Student: How does a binder satisfy exposed strand backbone, greasy side chains and scattered charges all at one site? The target is the leucine-, isoleucine-, valine-, threonine-, and alanine-binding protein from Thiomonas sp. FB-6.

Its sequence: MVDREYTDDKATDFSAILTRIRADRPQVVFYGGMYSQAGPMVRQMRQIGMTARLMGGDGICAPIMAKVAGDAVNGTICAQGGAPLSELPKGKAWKARYDAEFGAGAFQLYSPNAYDAAMVLAHAMMKAGSSDPKVYLRDIRTIGYDGVTNSDIHFTATGELADPSITLSKFEHGVKVPIAVERVK

The starting 93-residue minibinder: SRPRIDNIVVILQIGGRIRIVRARSSPDDDLVEALRELQRRLARAFRDSSEGDFYARSLLVYLLVALAVEFGLDLEEIDVDDDDFRFRLRPRS

Folding the sequences together gives this model.
């Protein structure tokens, strides 16, 4: 049972759509888009008396979501890829080396992911004896690499990252707080 | 005695349009089967988009993890591949 509603991607008035959804009394509304729509959406949900939990992915999993949504953000749950560096076996040591080498101000959220990506490529090239992607790609497909972000970086038959981690956060008192890290096989 | 979740609404933005996908379980269905049907409906909704099945699978994994954590379930054996989406939900003791 798929209902379809059409609007442009810049719309921030969801009252008609939400009024229809409210009649179904859902426990969960999951929004697959960005905070710029999710903020107004969750405010309007509360304005019309919907108590459903708002959930979303990477696009709403940022501190700015709290600013856009105001008090309506509280209780919102969002998921994003990866695990916090502080909870990874090599995370503290890697961060310390990174900061010693480049200064703490150079660190960015995905710096450890970029490091691991480069190390996976380098490892595959070394194993293949070649820097030609046509040659070393097969070694990437069979790699198992003990990195910073993941102790067993490997890929599925379709080339996707296998067994990724997902961090779940909840907004409480206007602050995004990590509440779980789950590994997905 | 675990919480009953029997109505989930997914709101998507595909190609400048908003799509609404509902997952409802009947009193006799379990949540697992309702979420598998949701996966099939999401895959159909994305079939004609440039974002394809990758986006649908990612959203479903995010939703599943969020539900498990929020409603006090153990989520085990999440395995998402081509046309199969396997997972287990168990009440926390």
């Amino acid at each position: 049972m798929v209902d379809r509603e059409y609007t442009d991607d810049k719309a921030t008035d969801f009252s008609a759509i939400l009024t229809r959804i409210r009649a179904d009394r859902p426990q969960v509304v999951f929004y697959g888009g960005m905070y710029s729509q999710a903020g107004p959406m969750v405010r309007q949900m509360r304005q019309i008396g919907m108590t459903a939990r708002l959930m979303g992915g990477d696009g709403i999993c940022a501190p700015i979501m709290a600013k856009v949504a105001g008090d309506a953000v509280n209780g919102t749950i969002c998921a994003q890829g990866g695990a916090p560096l502080s909870e990874l076996p090599k995370g503290k040591a890697w961060k310390a080396r990174y900061d010693a080498e480049f200064g703490a101000g150079a660190f960015q959220l995905y710096s450890p992911n970029a490091y691991d990506a480069a190390m996976v490529l380098a490892h595959a090239m070394m194993k293949a004896g070649s820097s030609d992607p046509k040659v070393y790609l097969r070694d990437i497909r069979t790699i198992g690499y003990d990195g910073v972000t993941n102790s067993d970086i490997h890929f599925t038959a379709t080339g996707e990252l296998a067994d990724p981690s997902i961090t779940l956060s909840k907004f409480e008192h206007g602050v995004k707080v990590p509440i779980a890290v789950e590994r997905v096989k | 005695s675990r919480p009953r979740i029997d109505n989930i609404v997914v709101i998507l933005q595909i190609g400048g349009r908003i799509r609404i996908v509902r997952a409802r379980s009947s009193p006799d269905d379990d949540l697992v089967e309702a979420l598998r049907e949701l996966q099939r409906r999401l895959a159909r909704a994305f079939r004609d988009s440039s974002e394809g099945d990758f986006y649908a699978r990612s959203l479903l994994v995010y939703l599943l993890v969020a539900l498990a954590v929020e409603f006090g379930l153990d989520l085990e054996e999440i395995d998402v591949d081509d046309d199969d989406f396997r997972f287990r939900l168990r009440p926390r003791s």

Tutor: The structures and outcomes here are a model's predictions, plausible but unconfirmed by measurement. The binder's first strand pairs with the backbone around target Val28 and Phe30, its second lies by the target's N-terminal strand, and its second helix covers a largely hydrophobic patch. Each mutant comes from the parent, the best design so far.

Student: What comes of changing binder Gly16 to Gln, Arg22 to Lys, Val61 to Leu and Glu70 to Trp?

Tutor: Predicted binding is about the same, so the parent stays. In the second helix, Trp70 packs against target Arg53 but gives up salt bridges to it and target Lys170. Lys22 preserves the charge pairing with target Asp24, and Leu61 keeps valine's partners.

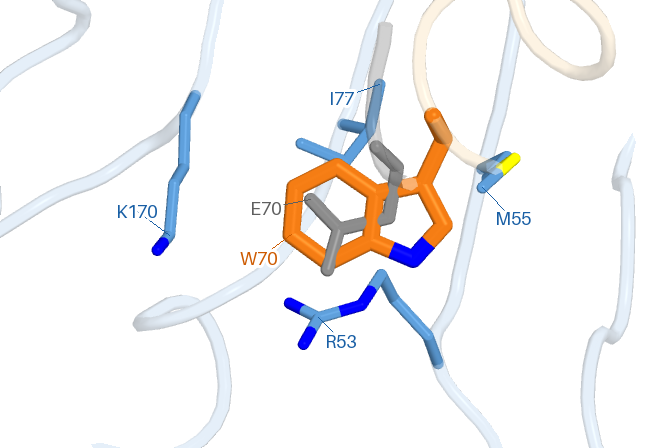
Glu70 to Trp, old side chain gray and new orange, with target Arg53, Met55, Ile77 and Lys170 in blue. These views use one predicted model apiece and draw its polar contacts as dashes; the text goes by what most predictions agree on, which may be fewer bonds.

Student: And Val61 to Gly with Leu63 to Phe?

Tutor: Predicted binding is weaker, with no reliable placement of the binder. In the parent, Val61 rests on target Ile166 and Val184, and Leu63 on target Phe30. Glycine may loosen the helix, or phenylalanine may crowd the patch.

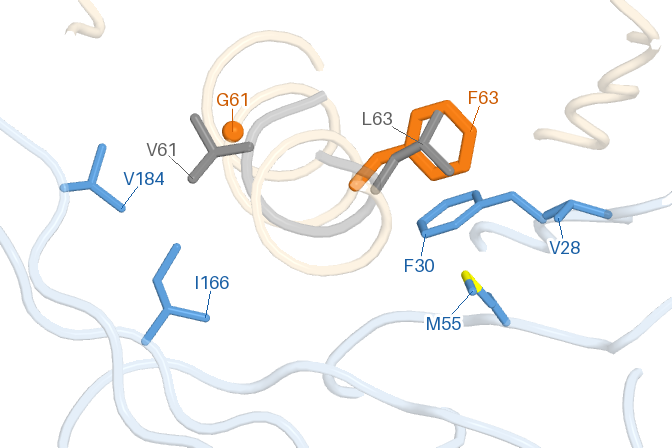
Leu63 to Phe and Val61 to Gly, with target Phe30, Ile166 and Val184.

Student: What about Arg19 to Asp, Val21 to Ile and Tyr62 to Val?

Tutor: These leave predicted binding essentially level and are not kept. On the second strand, Asp19 turns a like-charge encounter with target Arg4 into a salt bridge. Val62 loses tyrosine's hydrogen bond to target Asp58 and much of its packing, so gain and loss may cancel.

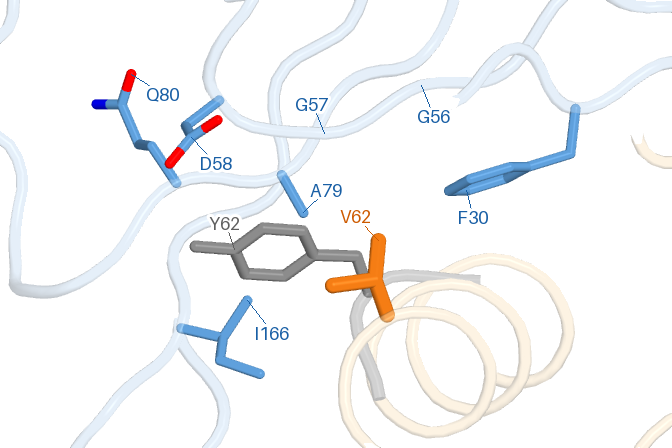
Tyr62 to Val, with target Phe30, Asp58 and Ala79.

Student: Asn7 to Gln, Arg22 to Glu, Phe54 to Tyr and Leu67 to Arg?

Tutor: Binding is predicted to weaken, and the arrangement becomes uncertain. Glu22 could repel target Asp3 and Asp24, arginine's former partners, while Arg67 brings charge where leucine meets target Met55.

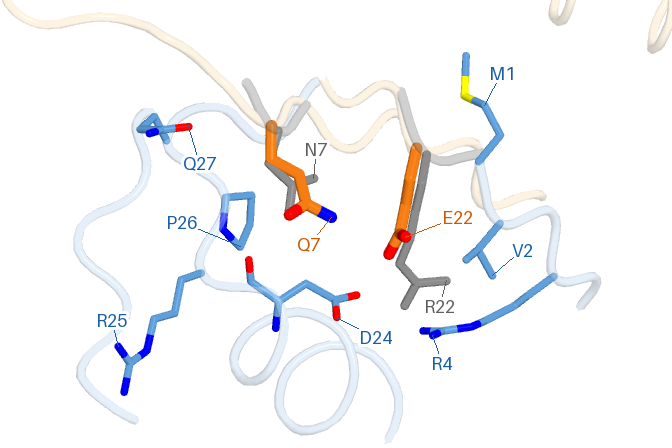
Asn7 to Gln and Arg22 to Glu, with target Asp24, Pro26 and Gln27.

Student: How about Ile8 to Gln with Val80 to Ala?

Tutor: Predicted binding is much weaker, without a dependable pose. The parent's Ile8, on the first strand, lies against target Val28, a greasy neighbour that probably suits an amide poorly. Val80 has no consistent target contact, though shrinking it could disturb the fold.

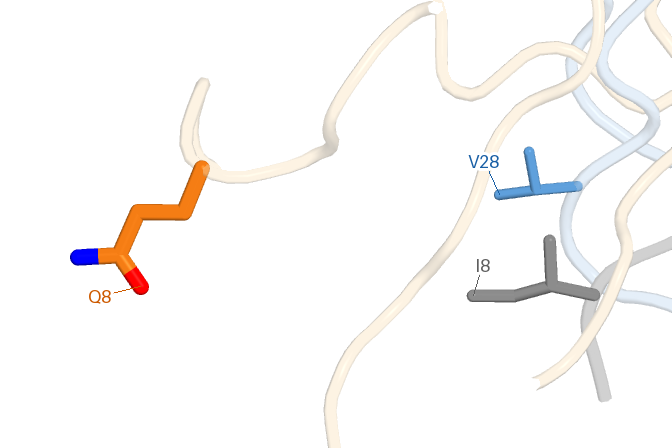
Ile8 to Gln beside target Val28, with the mutant laid onto the parent's pose.

Student: Val61 to Leu with Leu63 to Gly?

Tutor: The prediction is weaker binding, with the geometry unresolved. Leu61 is tolerated in the first mutant, so suspicion falls on Gly63, which removes the side chain resting on target Phe30.

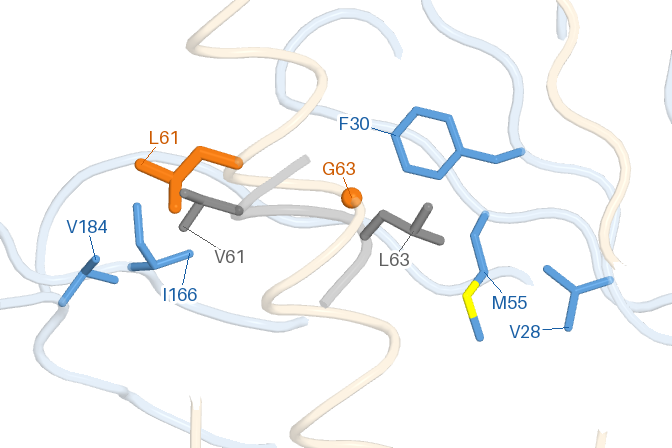
Val61 to Leu and Leu63 to Gly, with target Phe30, Ile166 and Val184.

Student: What follows from Ile5 to Val, Val9 to Glu, Arg22 to Ala and Phe71 to Ile?

Tutor: Weaker predicted binding, and no trustworthy complex. Glu9 puts charge where valine nestles against target Ile21 and Pro26, and Ala22 cannot form arginine's salt bridges. Either could hurt, but neither is isolated.

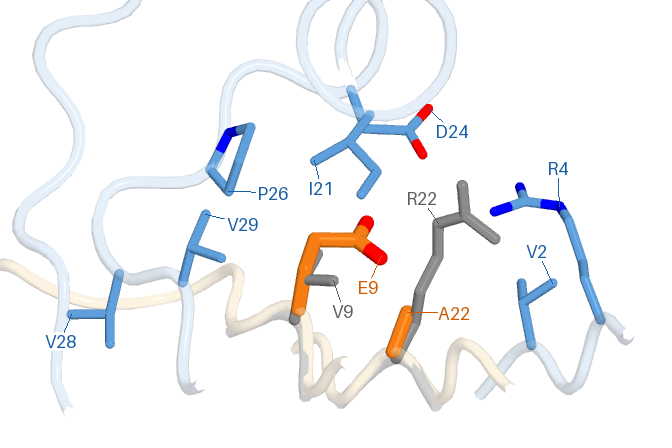
Val9 to Glu and Arg22 to Ala, with target Ile21, Asp24 and Pro26.

Student: And Ile18 to Thr with Ala45 to Ile?

Tutor: Predicted binding is stronger, making this the parent. On the second strand, Thr18 gives up packing against target Thr7, while Ile45, in the first helix, makes no lasting target contact. Binder Gln13 shifts from target Asp9 to Tyr31. The contacts do not clearly explain the gain.

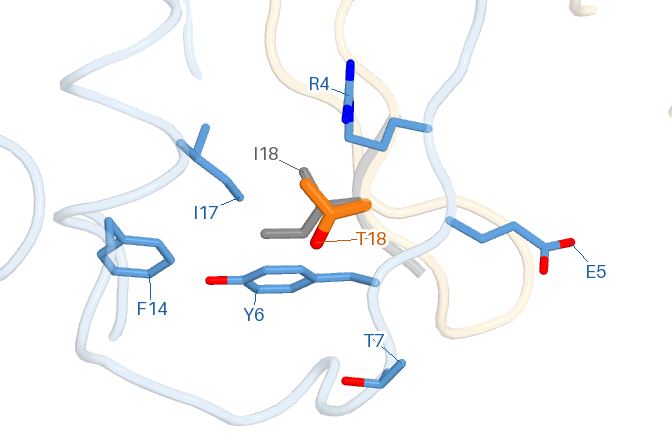
Ile18 to Thr, with target Glu5, Tyr6, Thr7 and Ile17.

Student: Arg24 to Lys, Arg41 to Leu and Tyr62 to Asn?

Tutor: Together they weaken predicted binding. Tyr62 reaches target Phe30, Gly57, Ala79, Gln80, Gly81 and Ile166; of these, Asn62 retains only Ala79. Lys24 trades a salt bridge with target Asp24 for a backbone hydrogen bond to target Met1. Leu41's new packing on target Val2 and Arg4 apparently cannot compensate.

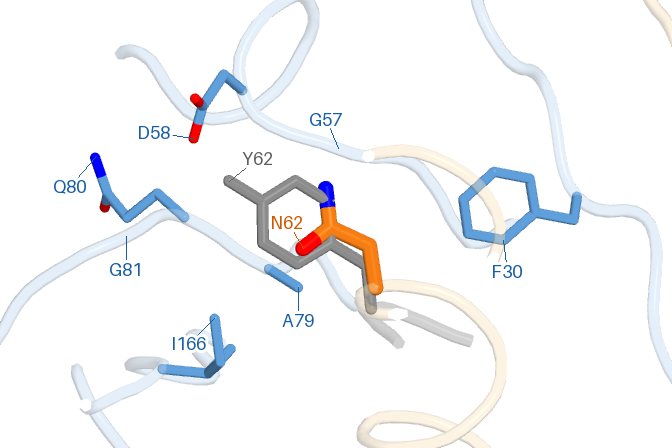
Tyr62 to Asn, with target Phe30, Ala79 and Ile166.

Student: What about Ile8 to Val, Arg19 to Phe, Arg41 to Glu and Tyr62 to Lys?

Tutor: This mutant has stronger predicted binding and becomes the parent. Lys62 forms a salt bridge with target Asp58 while still touching target Ala79 and Ile166. Glu41 pairs with target Arg4, Phe19 lies against target Arg4 and Tyr6, and Val8 stays on target Val28. Better charge matching is a plausible reason, though no single change can claim it.

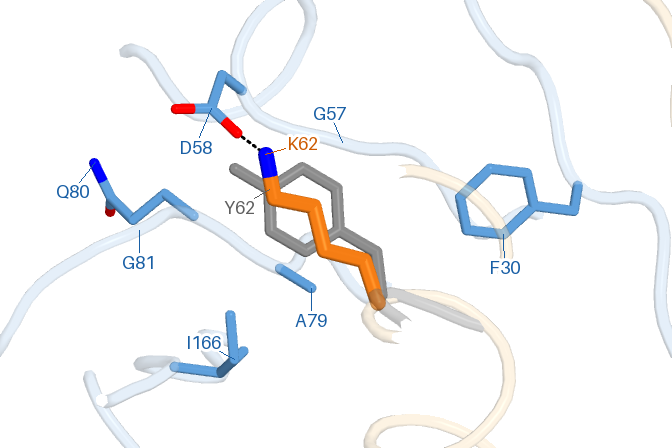
Tyr62 to Lys, with target Asp58, Ala79 and Ile166.

Student: Glu37 to Asp with Leu38 to Lys?

Tutor: Predicted binding weakens. From the first helix, Glu37 hydrogen-bonds to the backbone of target Val2, a contact the shorter Asp37 loses. Lys38 merely grazes target Met1. The second strand also loses backbone bonds to target Asp3, Glu5 and Thr7, suggesting that this helix supports the pairing.

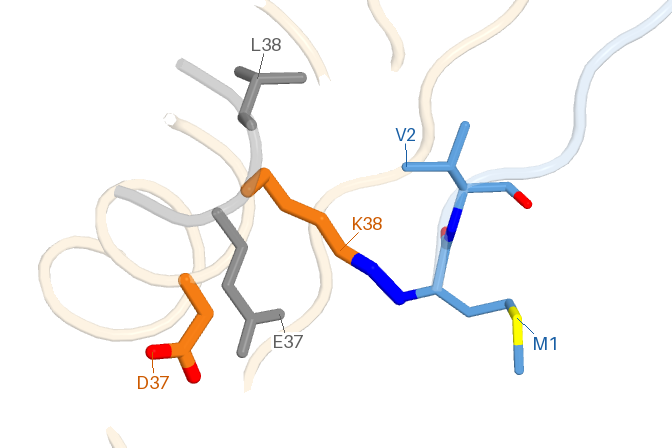
Glu37 to Asp and Leu38 to Lys near target Met1 and Val2, with the parent laid onto the new pose.

Student: And Val8 to Tyr with Gln13 to Trp?

Tutor: Much weaker binding is predicted. Trp13 contacts target Asp9, abandoning glutamine's hydrogen bond to target Tyr31 and its packing there and on target Phe14. Tyr8 still touches target Val28, but the second strand loses some packing on target Ile17 and Ile21. The larger rings may unseat the sheet.

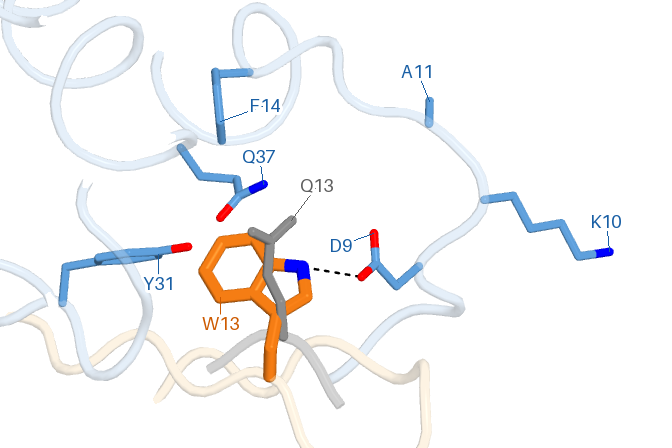
Gln13 to Trp, with target Asp9, Phe14 and Tyr31.

Student: How do Asp29 to Gln, Arg44 to Ala and Asp48 to Glu fare?

Tutor: Predicted binding grows stronger, and all are carried forward. Gln29, in a loop, hydrogen-bonds to the backbone of target Met1. In the first helix, the longer Glu48 gains a salt bridge to target Arg4, and removing Arg44 may ease repulsion nearby.

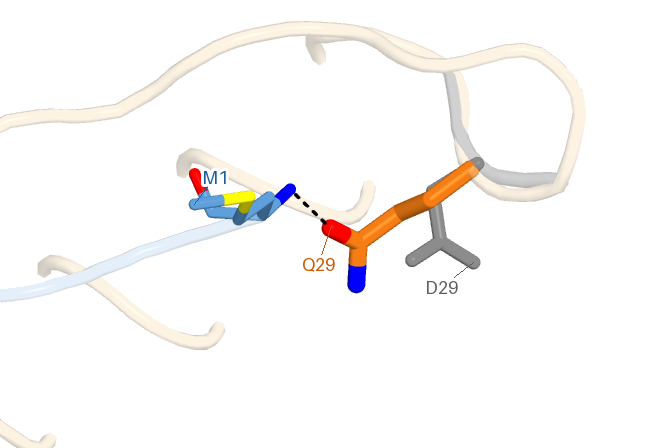
Asp29 to Gln, with target Met1.

Student: Thr18 to Ile, Phe19 to Arg and Glu48 to Asp?

Tutor: These reversions give weaker predicted binding. Ile18 adds packing on target Phe14 but loses the backbone bond to target Thr7. Arg19 leaves target Tyr6 and puts positive charge near target Arg4, whose salt bridge to position 48 disappears. That fits a preference for acidic surroundings there.

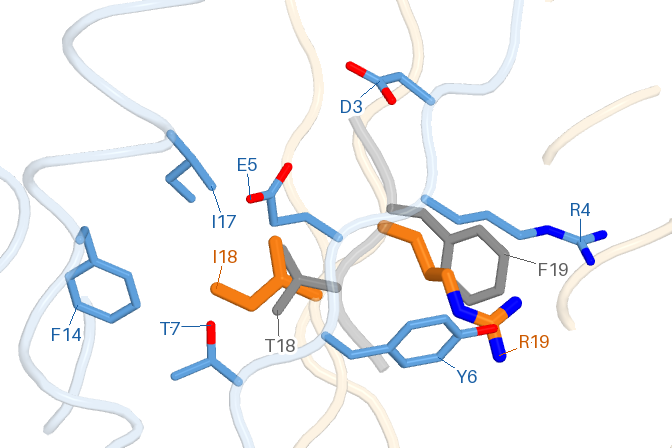
Thr18 to Ile and Phe19 to Arg, with target Arg4, Tyr6, Thr7 and Phe14.

Student: What about Leu12 to Tyr, Glu37 to Lys and Leu63 to Glu?

Tutor: Binding comes out weaker in the prediction. Tyr12 meets target Gly32 and Lys37 still touches target Val2, but Glu63 sets a carboxylate against target Phe30, probably a poor match. Binder Arg22 also loses its salt bridge to target Asp3.

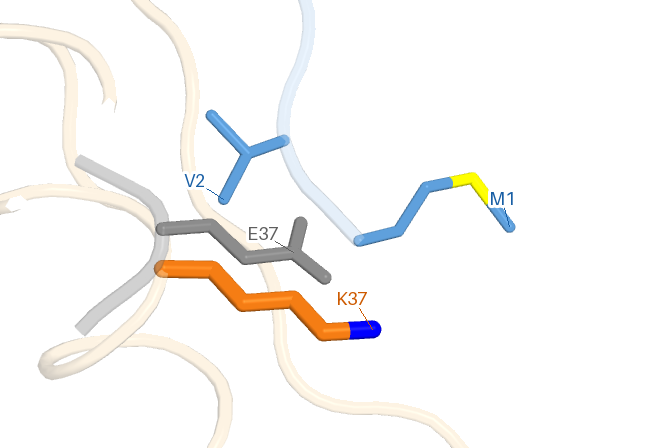
Glu37 to Lys, with target Met1 and Val2.

Student: Which design is best overall?

Tutor: The one combining Ile8 to Val, Ile18 to Thr, Arg19 to Phe, Asp29 to Gln, Arg41 to Glu, Arg44 to Ala, Ala45 to Ile, Asp48 to Glu and Tyr62 to Lys. Its predicted binding is far stronger than the start's, with a confidently modelled interface.

Its sequence: SRPRIDNVVVILQIGGRTFIVRARSSPDQDLVEALRELQRELAAIFRESSEGDFYARSLLVKLLVALAVEFGLDLEEIDVDDDDFRFRLRPRS

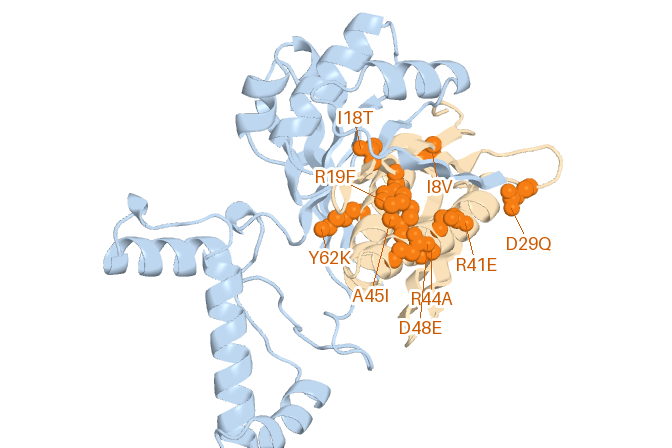
The final complex, target pale blue and binder pale orange, with side chains that differ from the start as orange spheres.

Student: So what does this target want?

Tutor: The predictions favor backbone pairing along the binder's first two strands, with modest hydrophobic side chains at 8, 9, 11 and 20, Gln13 against target Tyr31, and Thr18 and Phe19 by the target's N-terminal strand. On the second helix they favor aliphatic residues at 61 and 63. Charges work best matched: Glu41 and Glu48 to target Arg4, Arg22 and Arg24 to target Asp3 and Asp24, and Lys62 to target Asp58.

They disfavor polar or charged residues at 8, 9 and 63, big rings at 8 and 13, glycine at 61 or 63, a shortened acid at 37, and positive charge beside target Arg4. Since the changes come in groups, each single-position preference remains an inference.